The target is a GCN5-related N-acetyltransferase from cyanobacteria, a member of an enzyme family that transfers acetyl groups from acetyl-CoA. Its site spreads across several β-strands and the helices and loops around them, mixing aromatic, aliphatic and charged side chains.

Target sequence: MQRHFAQLNNGTGLWAIALKDSREIVGTIILIQLRDEKENLTQDYEIGWHLKKSAWGKGYATEAAKAILDYGFNTLKLPVIYAIARSENVRSLRVIQRLGMIPIGRTNRYYKMELEMFKLEAPKEQTHE

The starting design is a 63-residue minibinder with one strand and three helices: MIETDRGIYVVVPEPAERLARRDPRALEIAEELDRDIRESRLRGEALSDETIARARAIVKPPQ

Computed backbone of the complex, before any changes:
Amino acid sequence: MQRHFAQLNNGTGLWAIALKDSREIVGTIILIQLRDEKENLTQDYEIGWHLKKSAWGKGYATEAAKAILDYGFNTLKLPVIYAIARSENVRSLRVIQRLGMIPIGRTNRYYKMELEMFKLEAPKEQTHE
Amino acid sequence: MIETDRGIYVVVPEPAERLARRDPRALEIAEELDRDIRESRLRGEALSDETIARARAIVKPPQ
């Protein structure tokens, strides 16, 4: 069973997006391992988001996704994080673009769908030297 | 819990084992939500108010 509403043992999972002032839940965001066409977990991690309609167009997905990307790169030490979306999902594609994610082509290996695939590699760690 | 600069607040849910012990029906609800969210999200559909209400029952937001 896939645990999208629970933190997985490795610190990935599904989170609610809530507004700080009102405590209103306006969406969800995931950071999960992709499964290949044989349903085996891969080492490739996907970020995704899902907002209620009244929350669209307010920058919430971009802001929440930036926080989850930072967590994935800096806390979980993931080397790369992927996003996938249908070509018709213009809102997610715009968020992906605002996040600076790089297109890497179309795929049909995940979710039994043909999807656009993107990646963001972890920034090189920069310290004083 | 993960906070953002503009006051958006990403709430980390309980681990599934702890959730199931707190409310056995919560795991069933989580499984139903997982299926609905996955299909709806990938199609670019809005998260419904009904789905949010069910998610609120199993996510413990900070006070």

All structures and binding outcomes here come from computation, and none has been checked by experiment. Each variant is built on the working design, the best one so far, and compared with it.

## Variant 1

What happens when the binder takes Ile2 to Val in its opening loop, with Ile37 to Lys and Arg41 to Trp in helix 2?

Predicted binding is reduced. In the starting design, Ile2 rests on target Tyr71, Ile37 rests on target Phe5, and Arg41 forms a salt bridge with target Glu46. The variant cannot be placed reliably on the target, so its contacts are unknown. A charge at a nonpolar contact may be costly, but no change is tested alone.

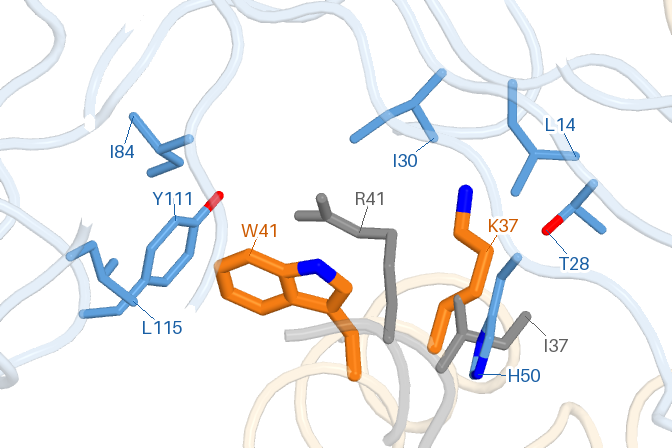
Arg41 to Trp and Ile37 to Lys near target Leu14, Ile30, His50 and Tyr111, with old side chains gray, new ones orange and target residues blue. Only one of the repeated predictions is pictured each time, with dashes for its possible hydrogen bonds; only those that persist from model to model count as bonds in the text.

## Variant 2

How does the binder fare with Arg41 to Leu, Glu45 to Arg in the following loop, and Ile52 to Val in helix 3?

The set is predicted to impair binding severely. Originally, the backbone of Glu45 hydrogen-bonds to target His50, which Arg41 also touches, and Ile52 lies against target Ile25 and Lys52. No trustworthy bound arrangement emerges, so disruption around His50 is only a guess at the cause.

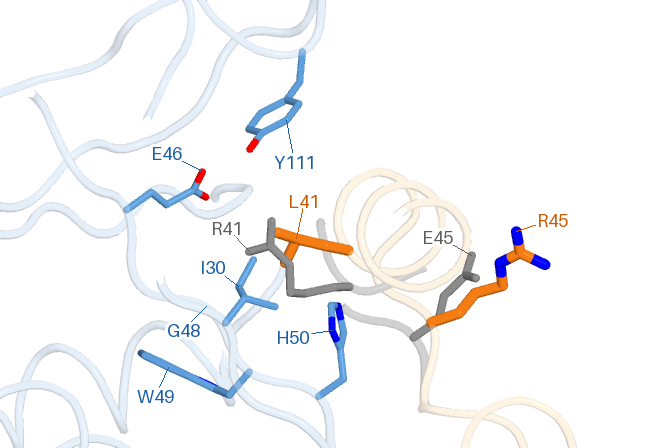
Arg41 to Leu and Glu45 to Arg beside target Glu46, Trp49 and His50.

## Variant 3

What follows from Asp49 to Tyr and Ile58 to Leu, both in the binder's helix 3?

The pair is computed to be unfavorable. Asp49 grazes target Lys52 and Ile58 sits against target Phe5, whereas neither replacement keeps a lasting contact. Leucine is as large as isoleucine but branches differently, which may spoil the fit. New contacts from binder Arg41 apparently do not compensate.

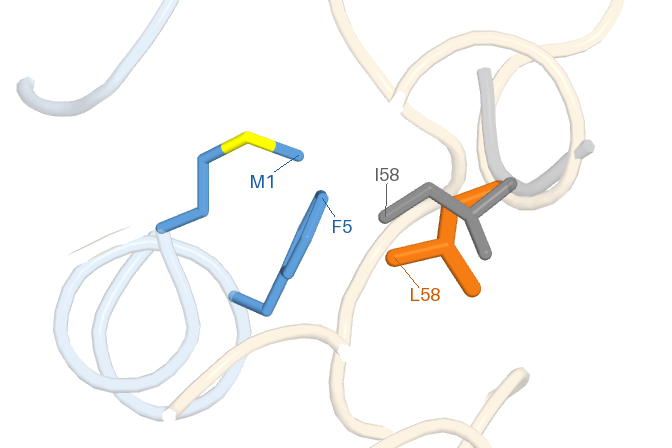
Ile58 to Leu, shown with target Met1 and Phe5.

## Variant 4

What is the effect of Val10 to Asp in the binder's strand, together with Arg41 to Asn?

Predicted binding is reduced, and the starting design remains the working design. Val10 occupies a hydrophobic patch formed by target Trp15, Ala64 and Ile68. Burying a carboxylate there would strip away its water without offering a partner, a plausible penalty, though the variant has no dependable modelled position to confirm it.

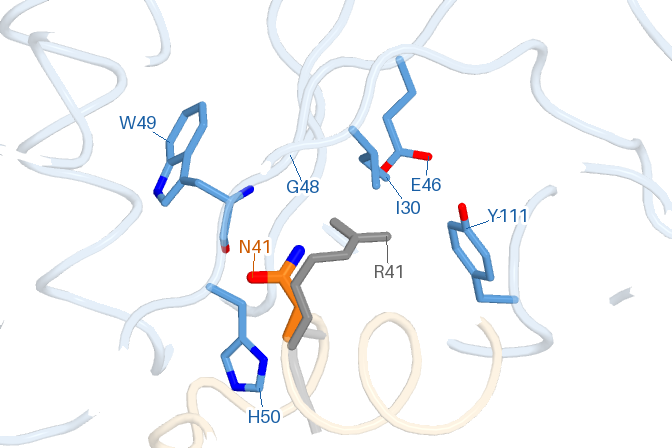
Arg41 to Asn near target Glu46, Gly48, Trp49 and His50.

## Variant 5

What comes of Asp34 to Leu in the binder's helix 2 and Leu47 to Ala in the loop after it?

Predicted binding is greatly improved. Asp34 hydrogen-bonds to target His4, while Leu34 instead leans on target Phe5, which binder Leu19 and Leu27 now reach too. Ala47 gives up leucine's contacts with target Gly27 and Lys52 but keeps its backbone hydrogen bonds to target His50 and Leu51. Better burial of Phe5, a less crowded loop, or both could explain the gain. Both changes enter the working design.

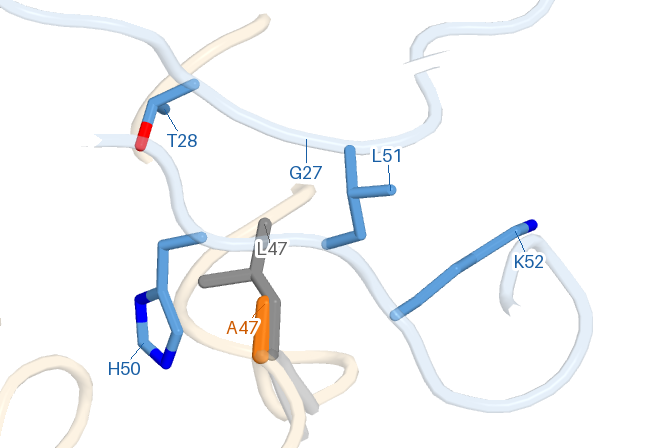
Leu47 to Ala beside target Gly27, His50, Leu51 and Lys52.

## Variant 6

What if the binder now takes Glu31 to Ala in helix 2 and Ala47 to Leu?

This is predicted to impair binding. Glu31 lies along target Arg3, His4 and Phe5 and hydrogen-bonds to the backbone there, all of which alanine loses. Leu47 recovers target Gly27 and Lys52, but binder Ile52 leaves target Val26. Either change may be responsible, and added contacts at one position clearly need not improve the whole.

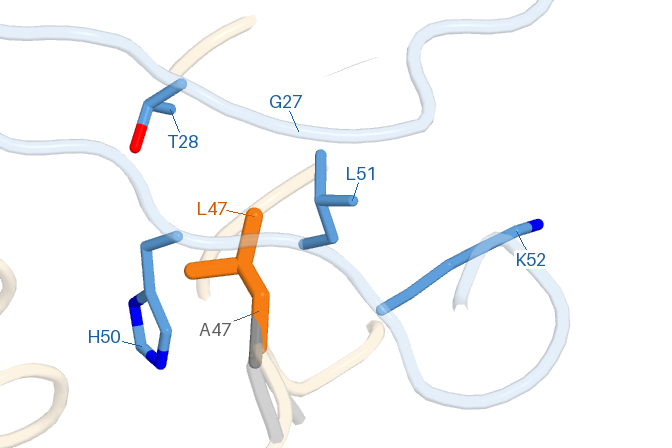
Ala47 to Leu among target Gly27, Thr28, His50, Leu51 and Lys52.

## Variant 7

How does the binder respond to Leu34 to Phe and Glu45 to Phe?

The combination is computed to be unfavorable. Glu45 offers a backbone hydrogen bond to target His50, whereas Phe45 settles among target Trp49, Leu51, Trp56 and Val95. Position 34 moves from target Phe5 to His4 and Ile32, and binder Leu19 also leaves Phe5. The rings may win their new packing by pulling the binder away from the target's N-terminal helix.

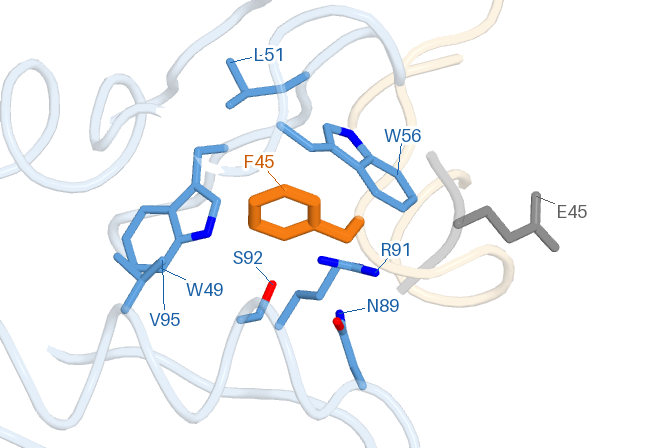
Glu45 to Phe near target Trp49, Leu51, Trp56 and Val95, with the old binder overlaid on the new pose.

## Variant 8

What do Asp5 to Thr in the binder's opening loop and Arg38 to Phe and Arg41 to Glu in helix 2 do together?

Predicted binding is sharply reduced. Arg38 and Arg41 lose their salt bridges with target Glu39 and Glu46, respectively. Phe38 finds target Ile30 and Ile32, Glu41 turns to target Asn89 and Ser92, and position 5 stays marginal. Removing both positive charges and adding a negative one probably suits this acidic neighborhood poorly.

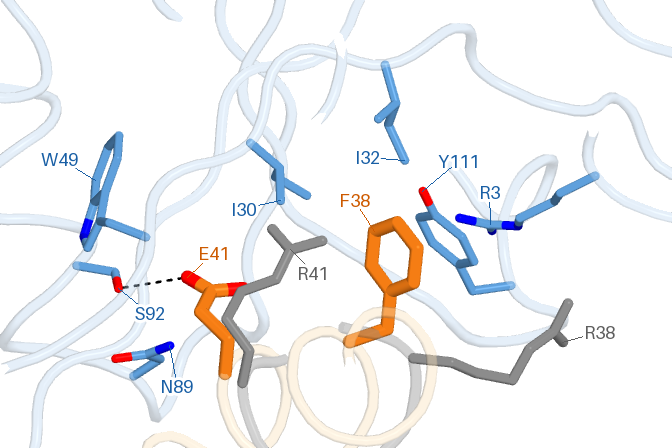
Arg41 to Glu and Arg38 to Phe with target Ile30, Ile32, Asn89, Ser92 and Tyr111.

## Variant 9

What happens with Gly7 to Phe and Val11 to Asn, at opposite ends of the binder's strand?

The pair is predicted to improve binding. Gly7 makes backbone hydrogen bonds to target Lys20 and Glu63, whereas Phe7 sets a ring among target Ile17, Ala18, Leu19, Val26, Tyr60 and Glu63. Asn11 loses valine's backbone pairing with target Ala16.

The strand appears to slip by one residue, since binder Ile8 leaves target Tyr60 and binder Tyr9 now faces target Trp15 and Ala64. Burial of the new ring is a likely benefit, although Asn11 may assist the shift. Both changes are carried forward.

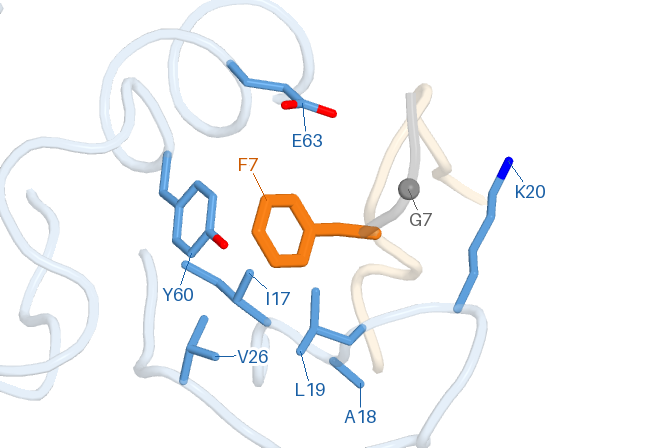
Gly7 to Phe near target Ile17, Leu19, Tyr60 and Glu63, with the old binder overlaid on the new pose.

## Variant 10

Where do Leu27 to Met in helix 2 and Ile52 to Val leave the binder?

Predicted binding is essentially unchanged, and the working design stays as it is. Met27 takes over leucine's contact with target Phe5, and Val52 still meets target Ile25 and Lys52. Both positions seem to tolerate a similar hydrophobic side chain.

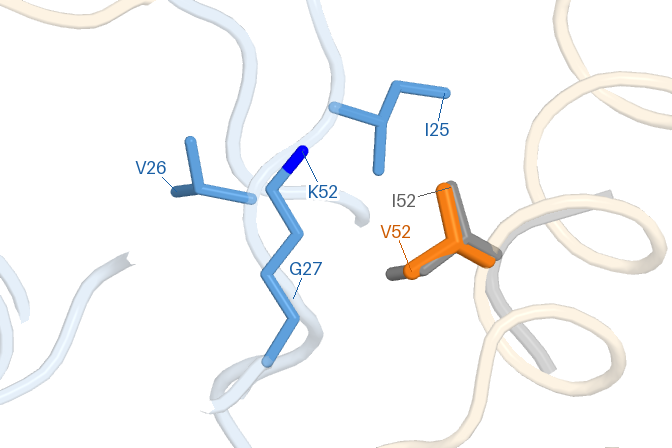
Ile52 to Val beside target Ile25, Val26 and Lys52.

## Variant 11

What results from Tyr9 to Ile in the binder's strand, paired with Glu31 to Ala?

This variant is computed to be strongly unfavorable. Ile9 keeps target Trp15 and Ala64 but lacks tyrosine's contacts with target Ile17 and Ala67. Ala31 lets go of target Phe5, as does binder Pro13. A side chain that branches next to the backbone may fill the space at position 9 poorly, though the losses at Phe5 could contribute.

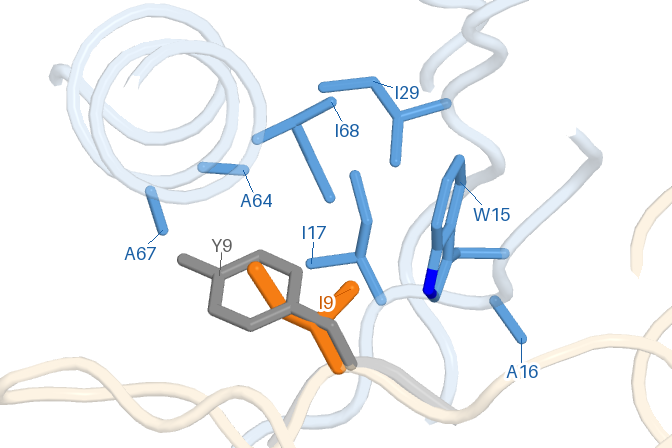
Tyr9 to Ile with target Trp15, Ile17, Ala64 and Ala67.

## Variant 12

How does a binder carrying Asp5 to Glu, Leu42 to Pro and Ala47 to Leu compare?

Its predicted binding is reduced. Glu5 keeps a backbone hydrogen bond to target Glu63 but brings like charges close together. Pro42 retains target Tyr111 and Met113 while losing Ile84, and proline may distort the end of helix 2. Leu47 again adds target Gly27 and Lys52 in a variant that falls behind, but the cost cannot be assigned to one change.

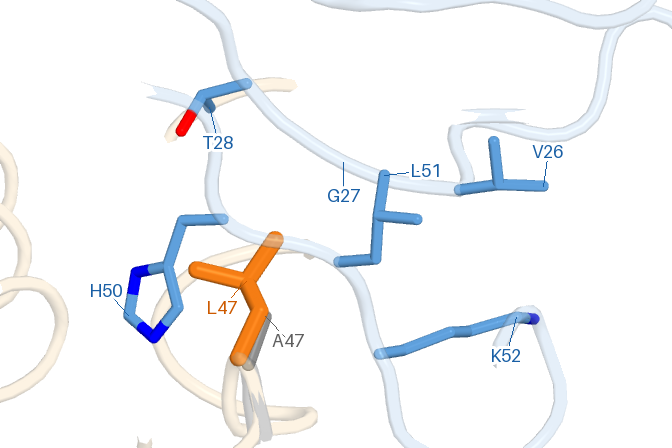
Ala47 to Leu near target Gly27, His50, Leu51 and Lys52.

## Variant 13

What if the binder's strand takes Phe7 to Pro and Tyr9 to Val?

The changes are predicted to impair binding greatly. Pro7 touches only target Lys20, leaving the ring's place by target Ile17 and Tyr60. Val9 reaches target Ile68 but loses Ile17 and Ala67, and binder Ile2 comes away from target Trp15, Ile68 and Tyr71. Smaller side chains and proline's poor fit in strands probably loosen the whole segment.

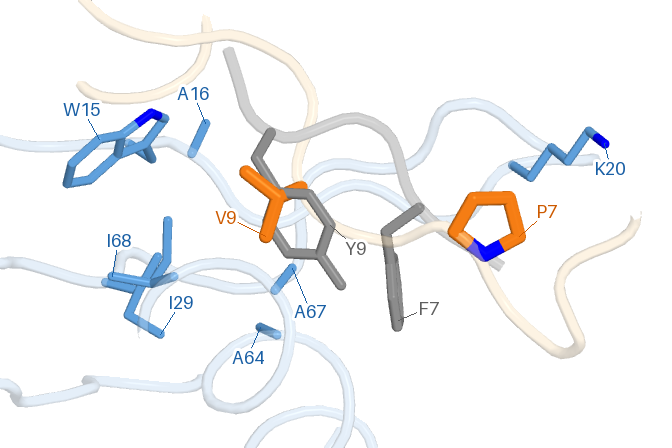
Phe7 to Pro and Tyr9 to Val with target Trp15, Lys20, Ala64 and Ile68.

## Variant 14

What is the outcome of Ile2 to Gln, along with Thr51 to Asn in the binder's helix 3?

Predicted binding is reduced. Ile2 covers target Trp15, Ile68 and Tyr71, a largely nonpolar surface that glutamine only skims. Position 51 hardly reaches target His50 with either side chain, so lost hydrophobic packing at position 2 is the likelier cause.

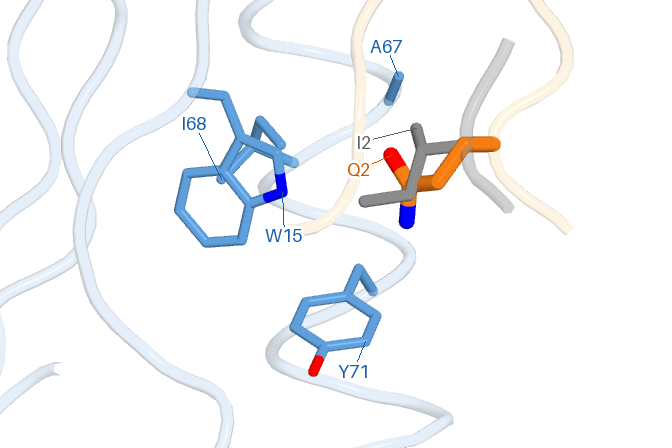
Ile2 to Gln beside target Trp15, Ala67, Ile68 and Tyr71.

## Variant 15

How do Tyr9 to Val, Arg41 to Trp and Ala47 to Ile affect the binder?

Together they are computed to be highly unfavorable. Val9 loses target Ile17, Ala64 and Ala67. Trp41 lies against target Gly48 and Trp49 in place of the salt bridge to Glu46, and Ile47 keeps the loop's backbone bonds while adding target Thr28 and Lys52. Underfilling at position 9 would fit earlier variants, though extra bulk at 41 or 47 may also matter.

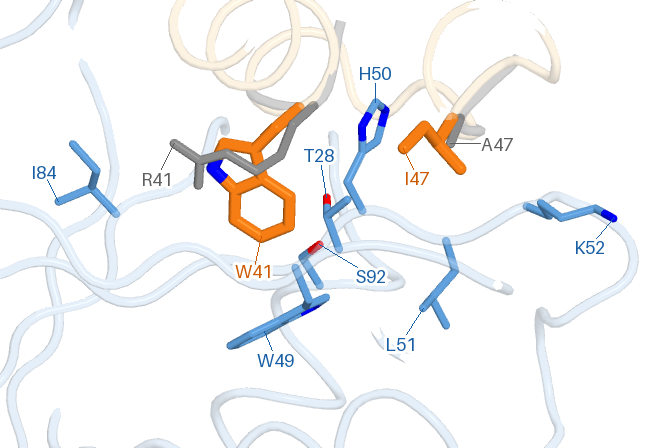
Arg41 to Trp and Ala47 to Ile near target Thr28, Trp49, His50 and Lys52.

## Variant 16

What follows from Leu34 to Phe with Ala46 to Lys, in the binder's loop between helices 2 and 3?

Predicted binding is much reduced. Phe34 trades target Leu8 for Ile32. Lys46 keeps alanine's contacts with target Lys53 and Trp56, loses Lys52 and gains a backbone bond to target His50. A positive charge beside the target's lysines may be repelled, and the larger ring may displace the binder, whose distant Ile2 and Phe7 also lose contacts.

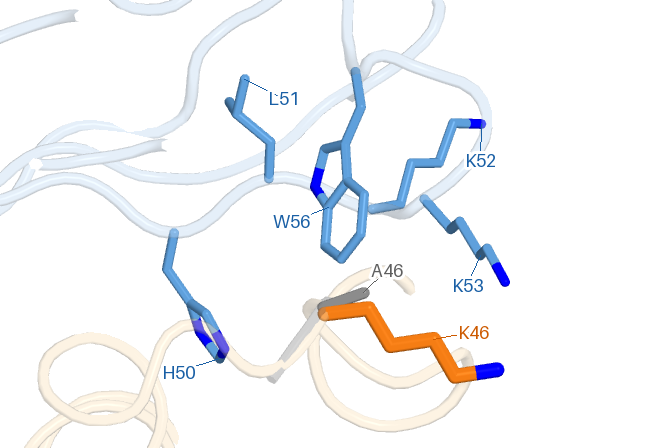
Ala46 to Lys beside target His50, Lys52, Lys53 and Trp56.

## Variant 17

What comes of Tyr9 to Leu, Ile37 to Ala and, in the binder's tail, Lys60 to Gln?

Predicted binding is improved. Leu9 exchanges target Ala67 for Ile68 and keeps Trp15, Ala64 and Ile17, the last of which isoleucine and valine miss. Ala37 largely withdraws from target Leu14 and Ile30, while binder Leu33 and Arg38 gain target Thr28 and Ile32, perhaps because the helix settles closer. Lys60 only brushes target Arg23, whereas Gln60 hydrogen-bonds to its backbone and rests on target Ile25. Any of these could help, and all three changes join the working design.

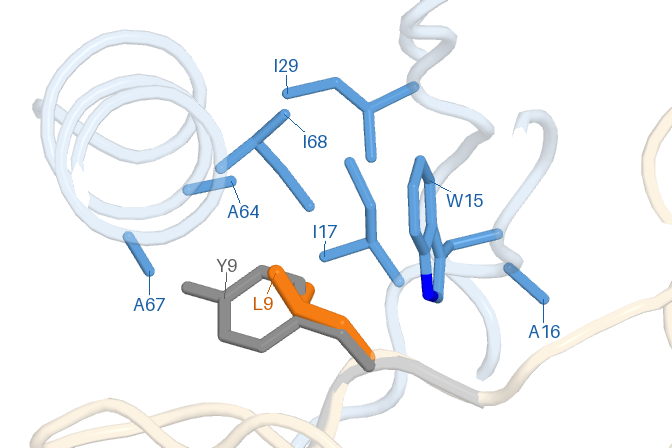
Tyr9 to Leu among target Trp15, Ile17, Ala64 and Ile68.

## Variant 18

How does the binder fare with Phe7 to Ile, Glu31 to Asn and Arg41 to Ala?

The set is computed to be about neutral and is not kept. Ile7 holds target Ile17, Tyr60 and Glu63, exchanging Ala18 and Leu19 for Ala64. Asn31 loses target Phe5. Ala41 gives up the salt bridge to target Glu46 and meets Gly48 and Asn89 instead. The lost polar contacts appear dispensable here, unless a gain at position 7 masks their cost.

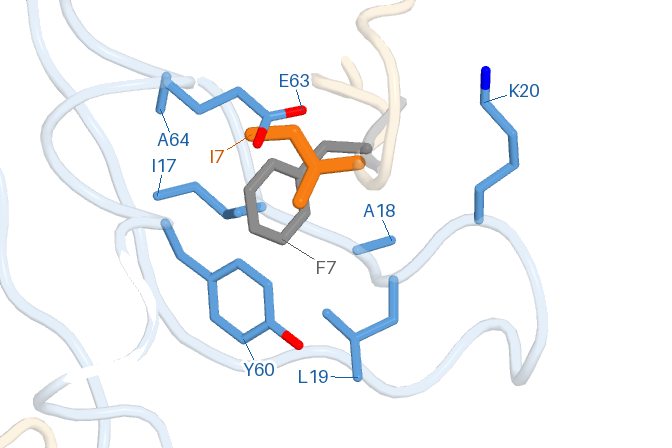
Phe7 to Ile with target Ile17, Tyr60, Glu63 and Ala64.

## Variant 19

What happens with Pro13 to Tyr in the binder's helix 1 and Arg38 to Met?

Predicted binding is roughly unchanged, so neither change is adopted. Tyr13 keeps target Phe5 but not Leu8. Met38 preserves packing against target Ile32 and Tyr111 while shedding both a salt bridge to target Glu39 and a like-charge approach to target Arg35, effects that may cancel.

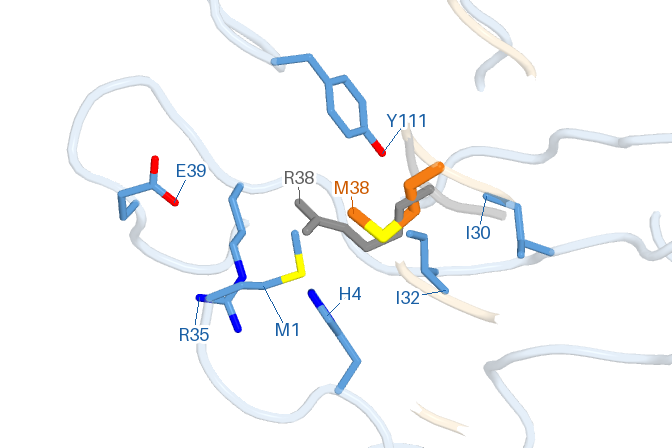
Arg38 to Met near target Ile32, Arg35, Glu39 and Tyr111.

## What the target wants

The best design is variant 17, with predicted binding greatly improved over the start. It carries Gly7 to Phe, Tyr9 to Leu, Val11 to Asn, Asp34 to Leu, Ile37 to Ala, Leu47 to Ala and Lys60 to Gln.

Final sequence: MIETDRFILVNVPEPAERLARRDPRALEIAEELLRDARESRLRGEAASDETIARARAIVQPPQ

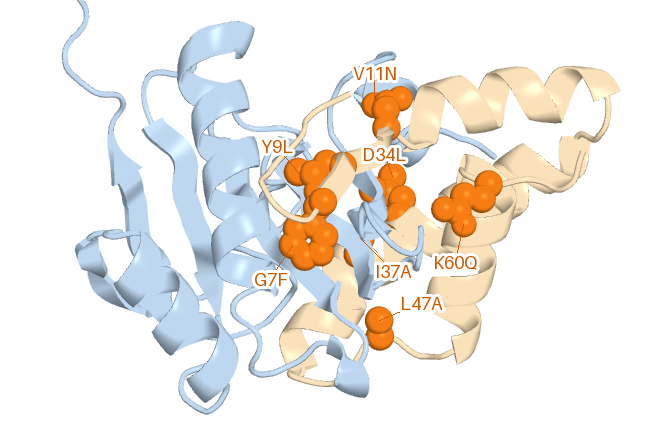
The final complex, with the target pale blue, the binder pale orange and side chains that differ from the start as orange spheres.

The predictions favor a binder strand that pairs its backbone with target Ala16 and Ala18 and presents hydrophobic side chains alongside. Binder position 7 suits phenylalanine, or apparently isoleucine, against target Ile17 and Tyr60. Position 9 suits leucine, which spans target Trp15, Ile17, Ala64 and Ile68, and position 2 suits isoleucine beside target Tyr71.

In helix 2, they favor leucine at 34 against the target's N-terminal helix, nonpolar cover for target Phe5, and leucine at 42 against target Ile84, Tyr111 and Met113. Arginines at binder positions 38 and 41 match nearby glutamates, though each can be replaced in some combination without a net predicted loss. In the following loop, alanines at 46 and 47 fare best, with the backbone supplying hydrogen bonds to target His50 and Leu51.

The computed results argue against proline at binder positions 7 and 42, isoleucine or valine at 9, glutamine at 2, acidic residues at 10 and 41, lysine at 37 and 46, and added bulk at 34 and 47. Because every variant combines changes, each of these preferences remains an inference.